Q: This site on ureidoglycolate hydrolase from Hyphomicrobiales is mostly loops, with hydrophobic side chains scattered among charged and polar ones. How does a 69-residue minibinder cover the greasy parts while leaving the polar groups with partners or water?

The target sequence is: MRTLTLQPITEAAFAPFGHLLRVPAVGLPRLDLIEDMQNLRPSARLRLSLSSIAATQLPVTIEQMERHVASSQAFLPLACEGYLVVVAPHGLEGKPDLEGLRAFSVPGDCCINYRADTWHRPFTALHGPARFAVLTFVAGAPEDDQFVPLPEPVRIVA

The starting binder is: MDEDLTPKEQAYVDMMFKKVDEFSKAGGTSPKNIRAYAQSLVAGSPAELFKKLKTNPKLKAIVKRLLGE

Predicted starting complex, target first:
Amino acid sequence: MRTLTLQPITEAAFAPFGHLLRVPAVGLPRLDLIEDMQNLRPSARLRLSLSSIAATQLPVTIEQMERHVASSQAFLPLACEGYLVVVAPHGLEGKPDLEGLRAFSVPGDCCINYRADTWHRPFTALHGPARFAVLTFVAGAPEDDQFVPLPEPVRIVA
Amino acid sequence: MDEDLTPKEQAYVDMMFKKVDEFSKAGGTSPKNIRAYAQSLVAGSPAELFKKLKTNPKLKAIVKRLLGE
């Protein structure tokens, strides 16, 4: 079983997987995200949802990853003290590259957007429960969500 | 094999072409969306490969082919 230590997210480290999004300071222009949102199927439509989840205590073991082949997926915290992001590059044969797996801690006032087809884990709250919005595009097809098991479990530690 | 790419980097490039081809066949999607998907794969490639694709003029042709240009 591999063990990964949680690392603070940085824009540079997350750039292969998506966008680290920070709300502009008071007095600065709004951040327009139109170029970051990817709706790559002609029949897909916007899906905006609101969720609440309980906090998770580290360590955690992950055994699968998911992806949304034709849609970006933005996570917009509404009330969150911090969250775990787990991502991987593409590997061969339609699988995530386990060697390149990354685990990030994300501040609760920071948003993320996964690019289409990015291997990731579901939103996982740390330090307290979280409330958040999710923005995706869905067509009602199997390619909306794909899950694969990891070849071996990975343990995420603080 | 491109002499500016390691065997692992070439395998990754080959995988990107395969994924773009599979994406284009699966969904009846527009050329614009296929190019956007391909651009995302380039942006998400391993850091050393991404640097080569951005900075090496000889490898510009790989990116153009992947984007369908």

A: We can examine that through mutations in the binder, comparing each trial with the best design so far, the current lead. All structures and binding outcomes here are computed predictions, with no experimental measurement behind them.

Q: Tell me whether the Tyr37Phe variant gains or loses affinity for the target.

A: It is predicted to lose a great deal. Tyr37, on binder helix 2, rests against target Asp117 and hydrogen-bonds to it. Phenylalanine keeps the ring but lacks the hydroxyl, and no reliable binding mode emerges, which suggests that the hydrogen bond matters.

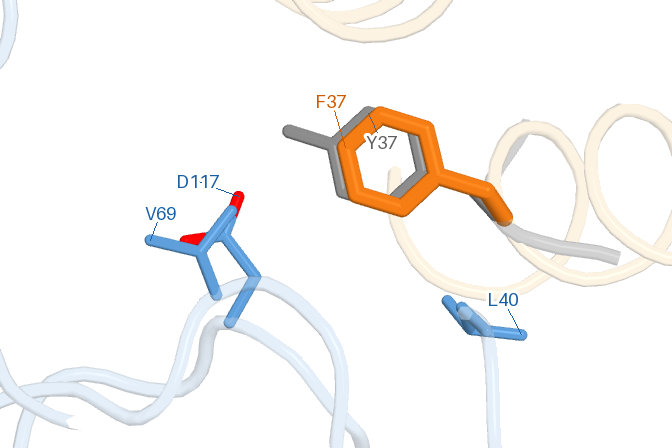
Tyr37Phe is shown with the old side chain in gray, the new one in orange, and target Leu40, Val69 and Asp117 in blue. Here and below, any dashes link polar atoms that lie close in one sampled model; the discussion ignores those that don't recur across predictions.

Q: Would Tyr37Gln tighten or loosen the grip on the target?

A: Loosen it greatly, by prediction, and again the binder cannot be placed with confidence. Glutamine can donate a hydrogen bond, but probably lacks the reach and flat packing surface that tyrosine offers target Asp117.

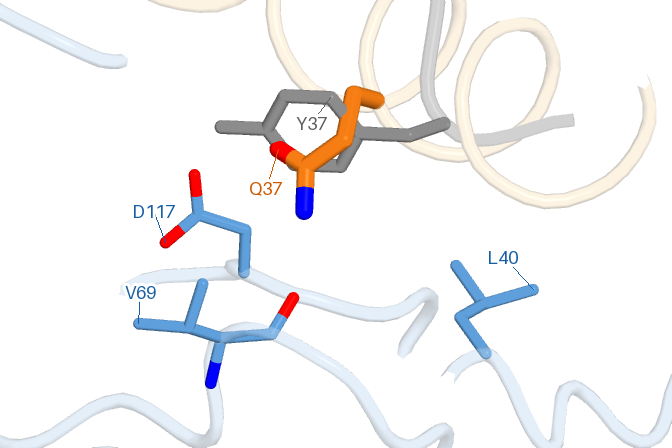
Tyr37Gln is laid onto the earlier design's pose, beside target Leu40, Val69 and Asp117.

Q: Any binding penalty from Ser45Ala?

A: None; it's a predicted bonus, and this becomes the current lead. The mutation removes a hydroxyl from a binder loop. Neither residue makes lasting contact with the target, so the contacts don't explain the gain.

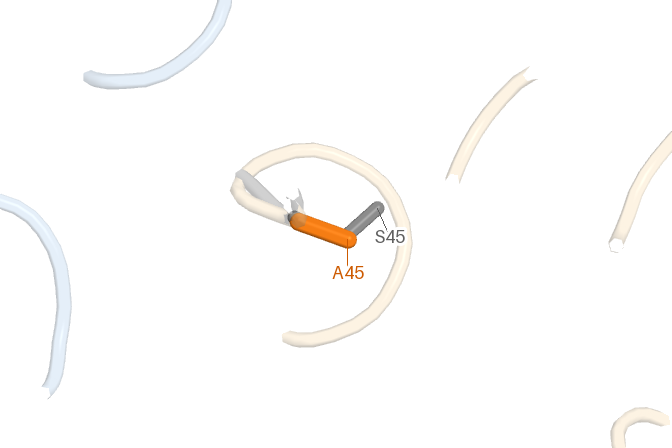
Ser45Ala is shown with no target residue near enough to draw.

Q: How should Phe23Met + Thr29Ala + Phe50Lys be ranked against the current lead in binding?

A: Far below it, as modelled. Phe23, on binder helix 1, covers target Leu40, Val69 and Ala70, whereas methionine reaches only Leu40. Binder Ser40 also loses its hydrogen bond to target Gln38. The new loop alanine just grazes target Leu40, and position 50, on helix 3, stays out of contact. The lost packing is a plausible cause, though this trial cannot separate the mutations.

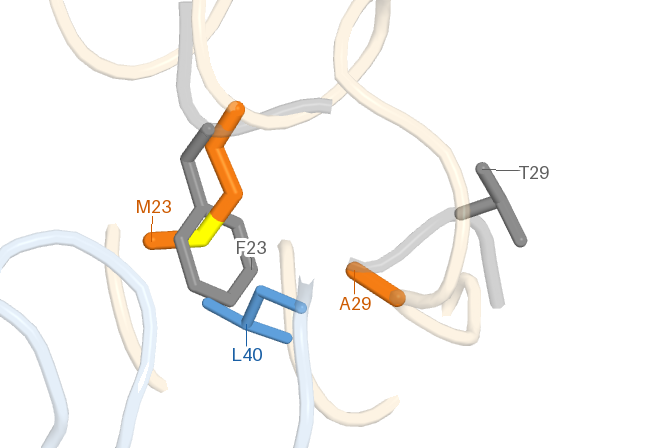
Phe23Met and Thr29Ala appear beside target Leu40, with the old binder laid onto the new pose.

Q: Does Gly27Met + Leu53Glu gain or lose affinity?

A: It loses predicted affinity. Met27, on binder helix 1, reaches target Arg41, Ala70 and Glu143 where glycine has no steady contact, while position 53, on helix 3, stays off the target. Target His90 trades contacts with binder Met15 and Lys19 for ones with Leu41 and Gly44, and binder Tyr37 leaves target Leu40. These mixed changes point to no single cause.

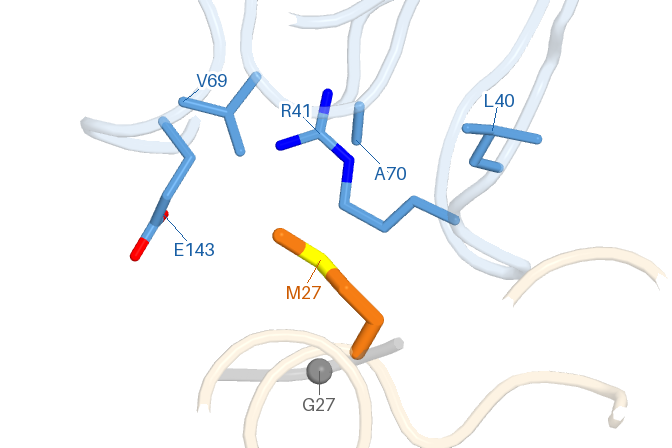
Gly27Met is shown among target Leu40, Arg41, Val69, Ala70 and Glu143.

Q: Would Phe23Met alone tighten or loosen the grip?

A: Loosen it sharply, in the prediction. The binder shifts, and methionine keeps target Leu40 but loses Val69 and Ala70. In this background, a flexible chain seems less able than a rigid ring to span that hydrophobic patch.

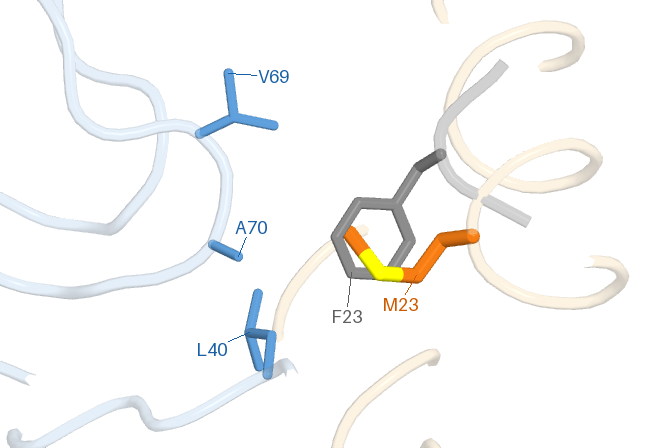
Phe23Met is shown with target Leu40, Val69 and Ala70.

Q: Any binding penalty from Phe23Met + Gly27Met + Ile62Leu?

A: Yes, a predicted penalty. Binder Met23 again holds only target Leu40. Binder Met27 adds packing against target Arg41 and Ala70, and binder Asn33 gains a hydrogen bond to the backbone of target Asn39. Position 62, on helix 4, remains outside the interface. The added contacts may partly offset the missing ring.

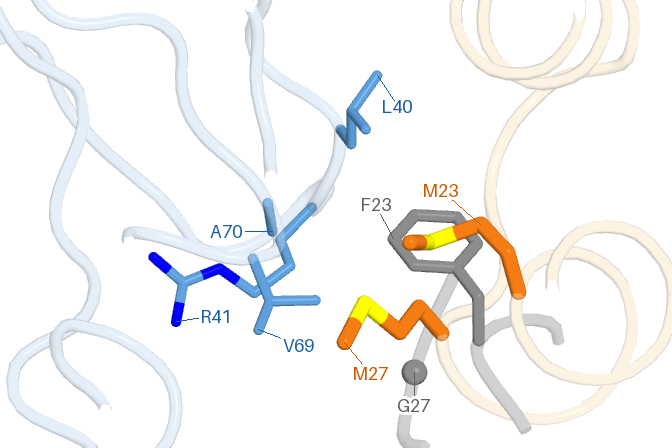
Phe23Met and Gly27Met appear with target Leu40, Arg41, Val69 and Ala70.

Q: Where does Phe23Met + Phe50Lys rank against the current lead?

A: Below it in computed binding. Binder position 23 gives up target Val69 and Ala70, and binder Ser40 loses its hydrogen bond to target Gln38. The new lysine only brushes target Pro16, apparently too little to compensate.

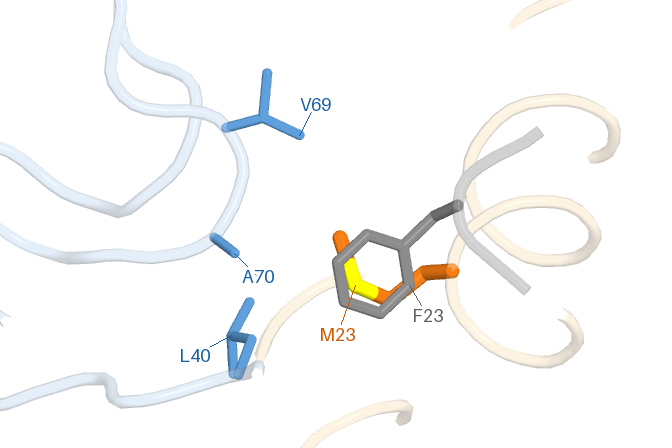
Phe23Met is drawn beside target Leu40, Val69 and Ala70.

Q: Tell me whether Met15Tyr + Phe23Met + Asn33Tyr gains or loses affinity.

A: It is expected to lose heavily. In the current lead, Met15 on helix 1 lies against target His90, while binder Phe23 and helix 2's Asn33 both meet target Leu40. The variant has no dependable pose, so its new contacts are unknown and the blame cannot be assigned.

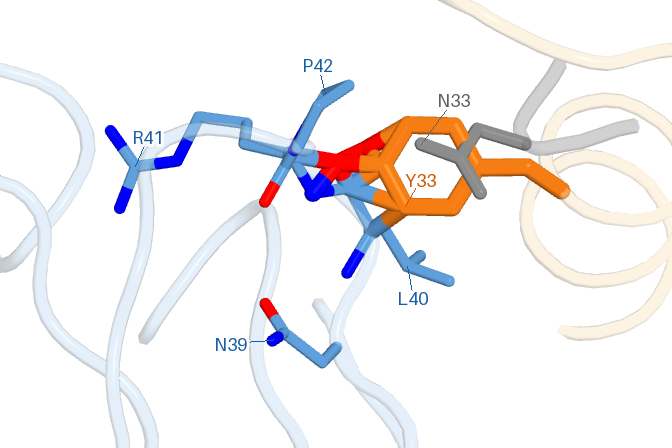
Asn33Tyr is shown with target Asn39, Leu40, Arg41 and Pro42.

Q: Would Gly27Met + Phe50Lys tighten or loosen the grip?

A: Tighten it, by prediction, and both mutations join Ser45Ala in the current lead. Where glycine offers no side chain, binder Met27 lies across target Arg41, Val69 and Ala70, while binder Lys50 skims target Pro16. Methionine plausibly extends the hydrophobic cover that binder Phe23 provides, though neither mutation is tested alone.

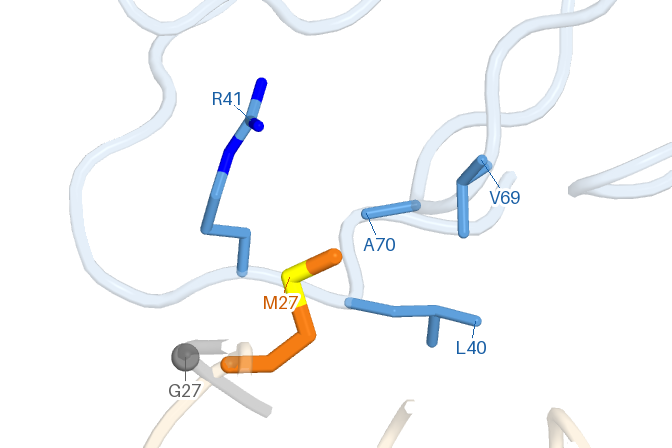
Gly27Met is drawn with target Leu40, Arg41, Val69 and Ala70.

Q: Any binding penalty from Phe23Met + Thr29Ala + Ile62Leu?

A: Yes, a large predicted one. Binder Thr29 now hydrogen-bonds to the backbone of target Leu40, and alanine loses that link. The binder moves, its Met23 meets target Gln38 and Leu40 instead of the full hydrophobic patch, and its Met27 loses target Arg41, Val69 and Ala70. Binder position 62 still makes no steady contact. Uncovering the patch probably accounts for the cost.

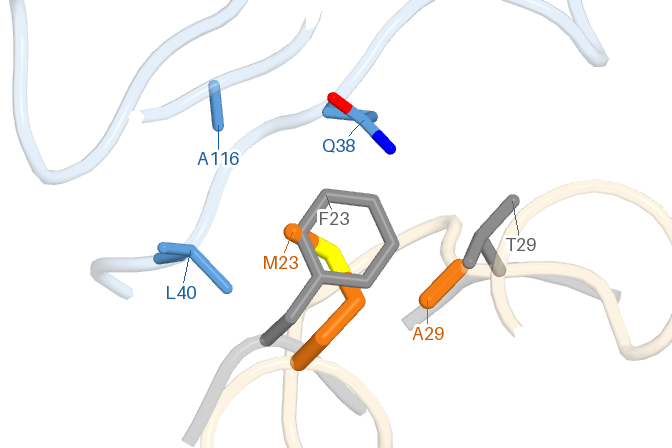
Phe23Met and Thr29Ala appear with target Gln38, Leu40 and Ala116, the old binder laid onto the new pose.

Q: How should Ser40Asp be ranked against the current lead?

A: Far below it in predicted binding. Ser40, on binder helix 2, hydrogen-bonds to target Gln38 and sits against target Arg115. Aspartate keeps both contacts and adds a salt bridge to that arginine, while binder Thr29 picks up target Pro42. The contacts don't explain the loss; perhaps stripping water from the carboxylate costs more than the bridge repays.

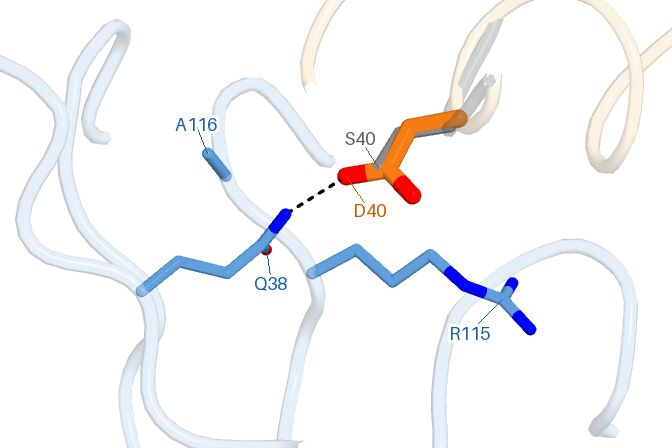
Ser40Asp is shown with target Gln38, Arg115 and Ala116.

Q: Does the Glu3Asp variant gain or lose affinity?

A: Neither; predicted affinity is about unchanged, and the current lead stays. This binder loop position keeps its charge and has no steady target contact either way. Binder Thr29 gains contact with target Pro42, without evident benefit.

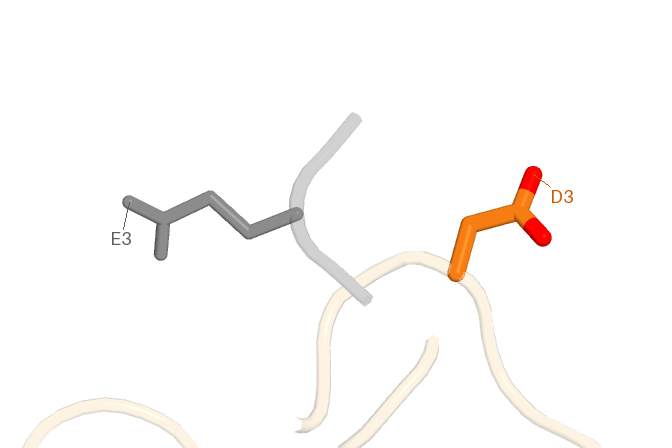
Glu3Asp is shown with the old binder laid onto the new pose and no target residue near enough to draw.

Q: Would Phe23Tyr tighten or loosen the grip?

A: Loosen it greatly, as modelled. Tyrosine keeps phenylalanine's contact with target Leu40 and hydrogen-bonds to that residue's backbone, but loses target Val69 and Ala70. Binder Ala43 also settles against target Arg115. Satisfying the new hydroxyl may draw the ring off the hydrophobic patch.

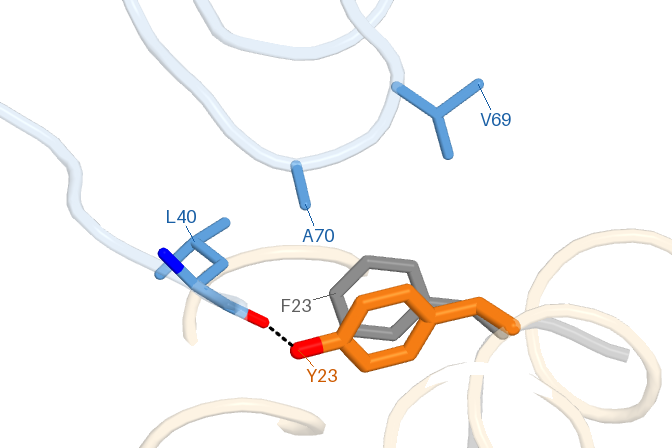
Phe23Tyr appears beside target Leu40, Val69 and Ala70.

Q: Any binding penalty from Lys19Glu?

A: Yes, a heavy one is predicted. Lys19, on binder helix 1, forms a salt bridge with target Asp117 and leans on target His90, although it also lies near the target's positive Arg67. Glutamate loses the bridge and the packing, and puts a negative charge beside Asp117. That likely outweighs both the relief near Arg67 and binder Leu41's new contact with target His90.

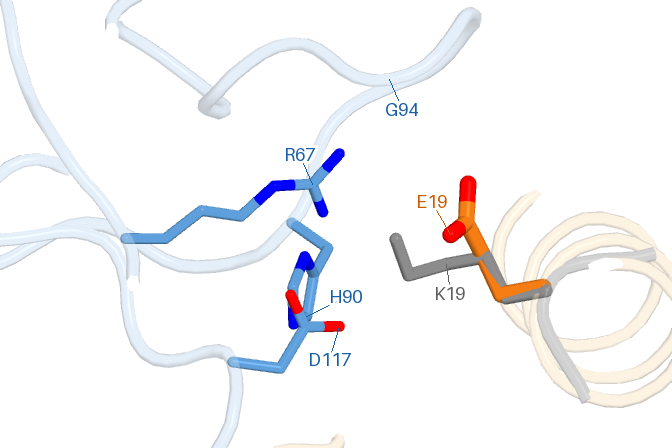
Lys19Glu is shown among target Arg67, His90, Gly94 and Asp117.

Q: Where does Asn33Glu + Val42Ile + Ala43Ser rank against the current lead?

A: Below it in modelled binding. All three sit on binder helix 2. Position 33 still touches target Leu40, position 42 stays out of contact, and position 43 adds target Ala15 to its glancing contacts with Pro16 and Arg115. Binder Ala11 and Tyr12 even gain packing against target Leu92, so the contacts offer no clear explanation.

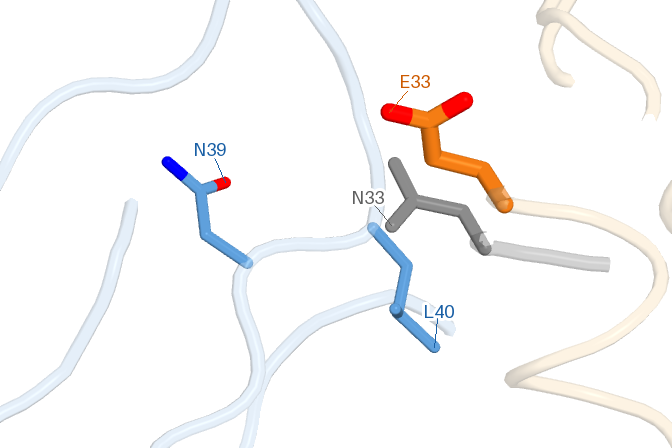
Asn33Glu is drawn beside target Asn39 and Leu40.

Q: Tell me whether Phe23Met + Thr29Ala + Leu53Glu gains or loses affinity.

A: It gains predicted affinity, and all three mutations enter the current lead. Here binder Met23 spans target Leu40, Val69 and Ala70, just as phenylalanine does. Binder Ala29 gives up threonine's hydrogen bond and only grazes target Leu40 and Pro42, while binder Glu53 stays off the target. Along binder helix 1, Lys8 and Ala11 gain target Leu92, Tyr12 takes over target His90 from Met15 and Lys19, and Met27 loses target Ala70.

The earlier variant with Ile62Leu in place of Leu53Glu fares far worse, so positions outside the interface may influence how the binder sits. Yet Leu53Glu also appears in a losing pair with Gly27Met, so any benefit seems to depend on its company.

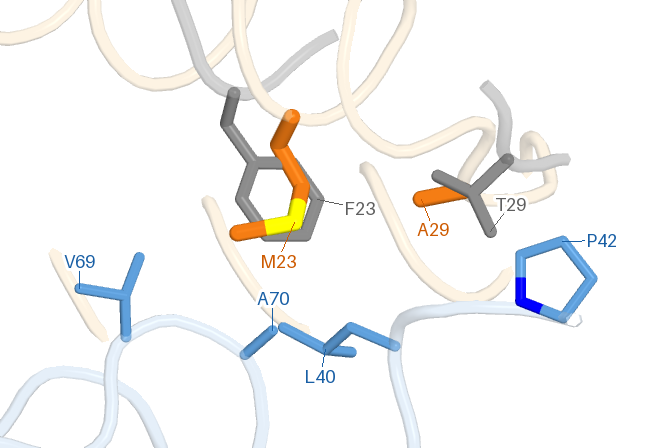
Phe23Met and Thr29Ala appear with target Leu40, Pro42, Val69 and Ala70.

Q: Would Met23Phe + Asn33Glu + Tyr37Ala tighten or loosen the grip?

A: Loosen it severely, by prediction, leaving no trustworthy pose. In the current lead, all three residues touch target Leu40, with binder Asn33 hydrogen-bonding to the backbone of target Asn39 and binder Tyr37 to target Asp117. Losing the tyrosine is the likeliest cause given the single mutations there, but the others may contribute.

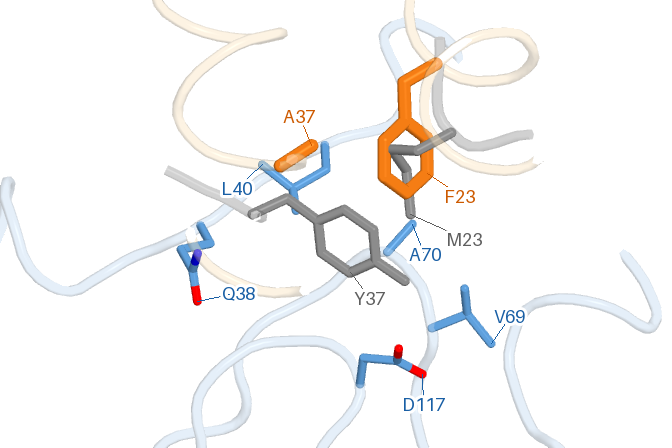
Met23Phe and Tyr37Ala are shown with target Gln38, Leu40, Val69, Ala70 and Asp117.

Q: Any binding penalty from Ala45Tyr?

A: Yes, a large computed penalty. The loop alanine lightly touches target Pro89 and His90, whereas tyrosine finds no lasting contact. Binder Lys8 loses target Leu92, and binder Met15 loses target Gly91 and Leu92. The bulky ring may disturb the fit against this target loop.

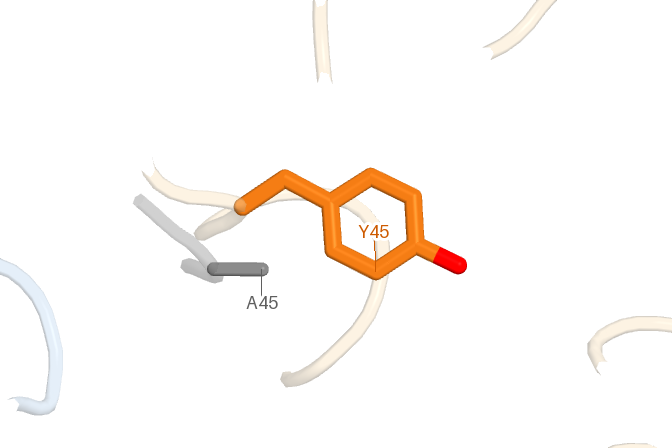
Ala45Tyr is shown with no target residue close enough to include.

Q: Which design is best overall?

A: The one carrying Phe23Met + Gly27Met + Thr29Ala + Ser45Ala + Phe50Lys + Leu53Glu. It is predicted to bind far better than the start, with a confidently modelled interface.

Its sequence is: MDEDLTPKEQAYVDMMFKKVDEMSKAMGASPKNIRAYAQSLVAGAPAELKKKEKTNPKLKAIVKRLLGE

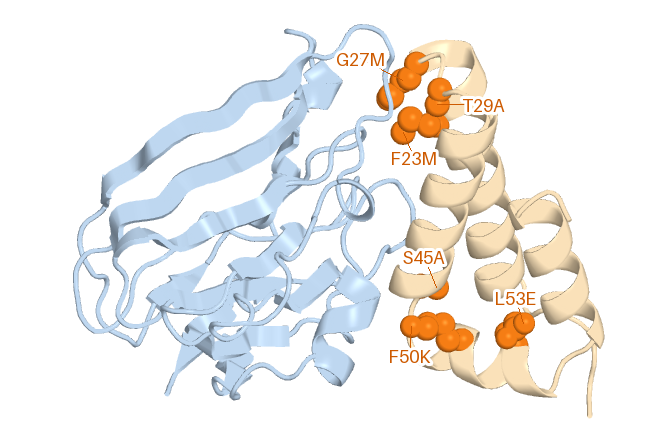
The final complex is shown with the target in pale blue, the binder in pale orange, and side chains that differ from the start as orange spheres.

Q: What does this target want from a binder?

A: The predictions favor partnering target Asp117 with a tyrosine at binder position 37 and a positive lysine at 19. They favor nonpolar cover for target Leu40, Val69 and Ala70 from position 23, with methionine at 27 extending it toward target Arg41. Phenylalanine covers that patch more consistently, while methionine at 23 succeeds only in the final combination.

Around this core, the best model has a small, neutral serine at binder position 40 bonding to target Gln38, and asparagine at 33 bonding to the backbone of target Asn39. The target's His90 to Leu92 loop is met by binder Lys8, Ala11, Tyr12, Met15 and Leu41 and the backbone of Gly44, with alanine preferred at 45.

In the binder, the predictions disfavor replacing Tyr37, putting an acid at 19 or 40, and placing tyrosine at 23 or 45. They also caution against judging a mutation by its new hydrogen bond or salt bridge, since either can accompany much weaker predicted binding.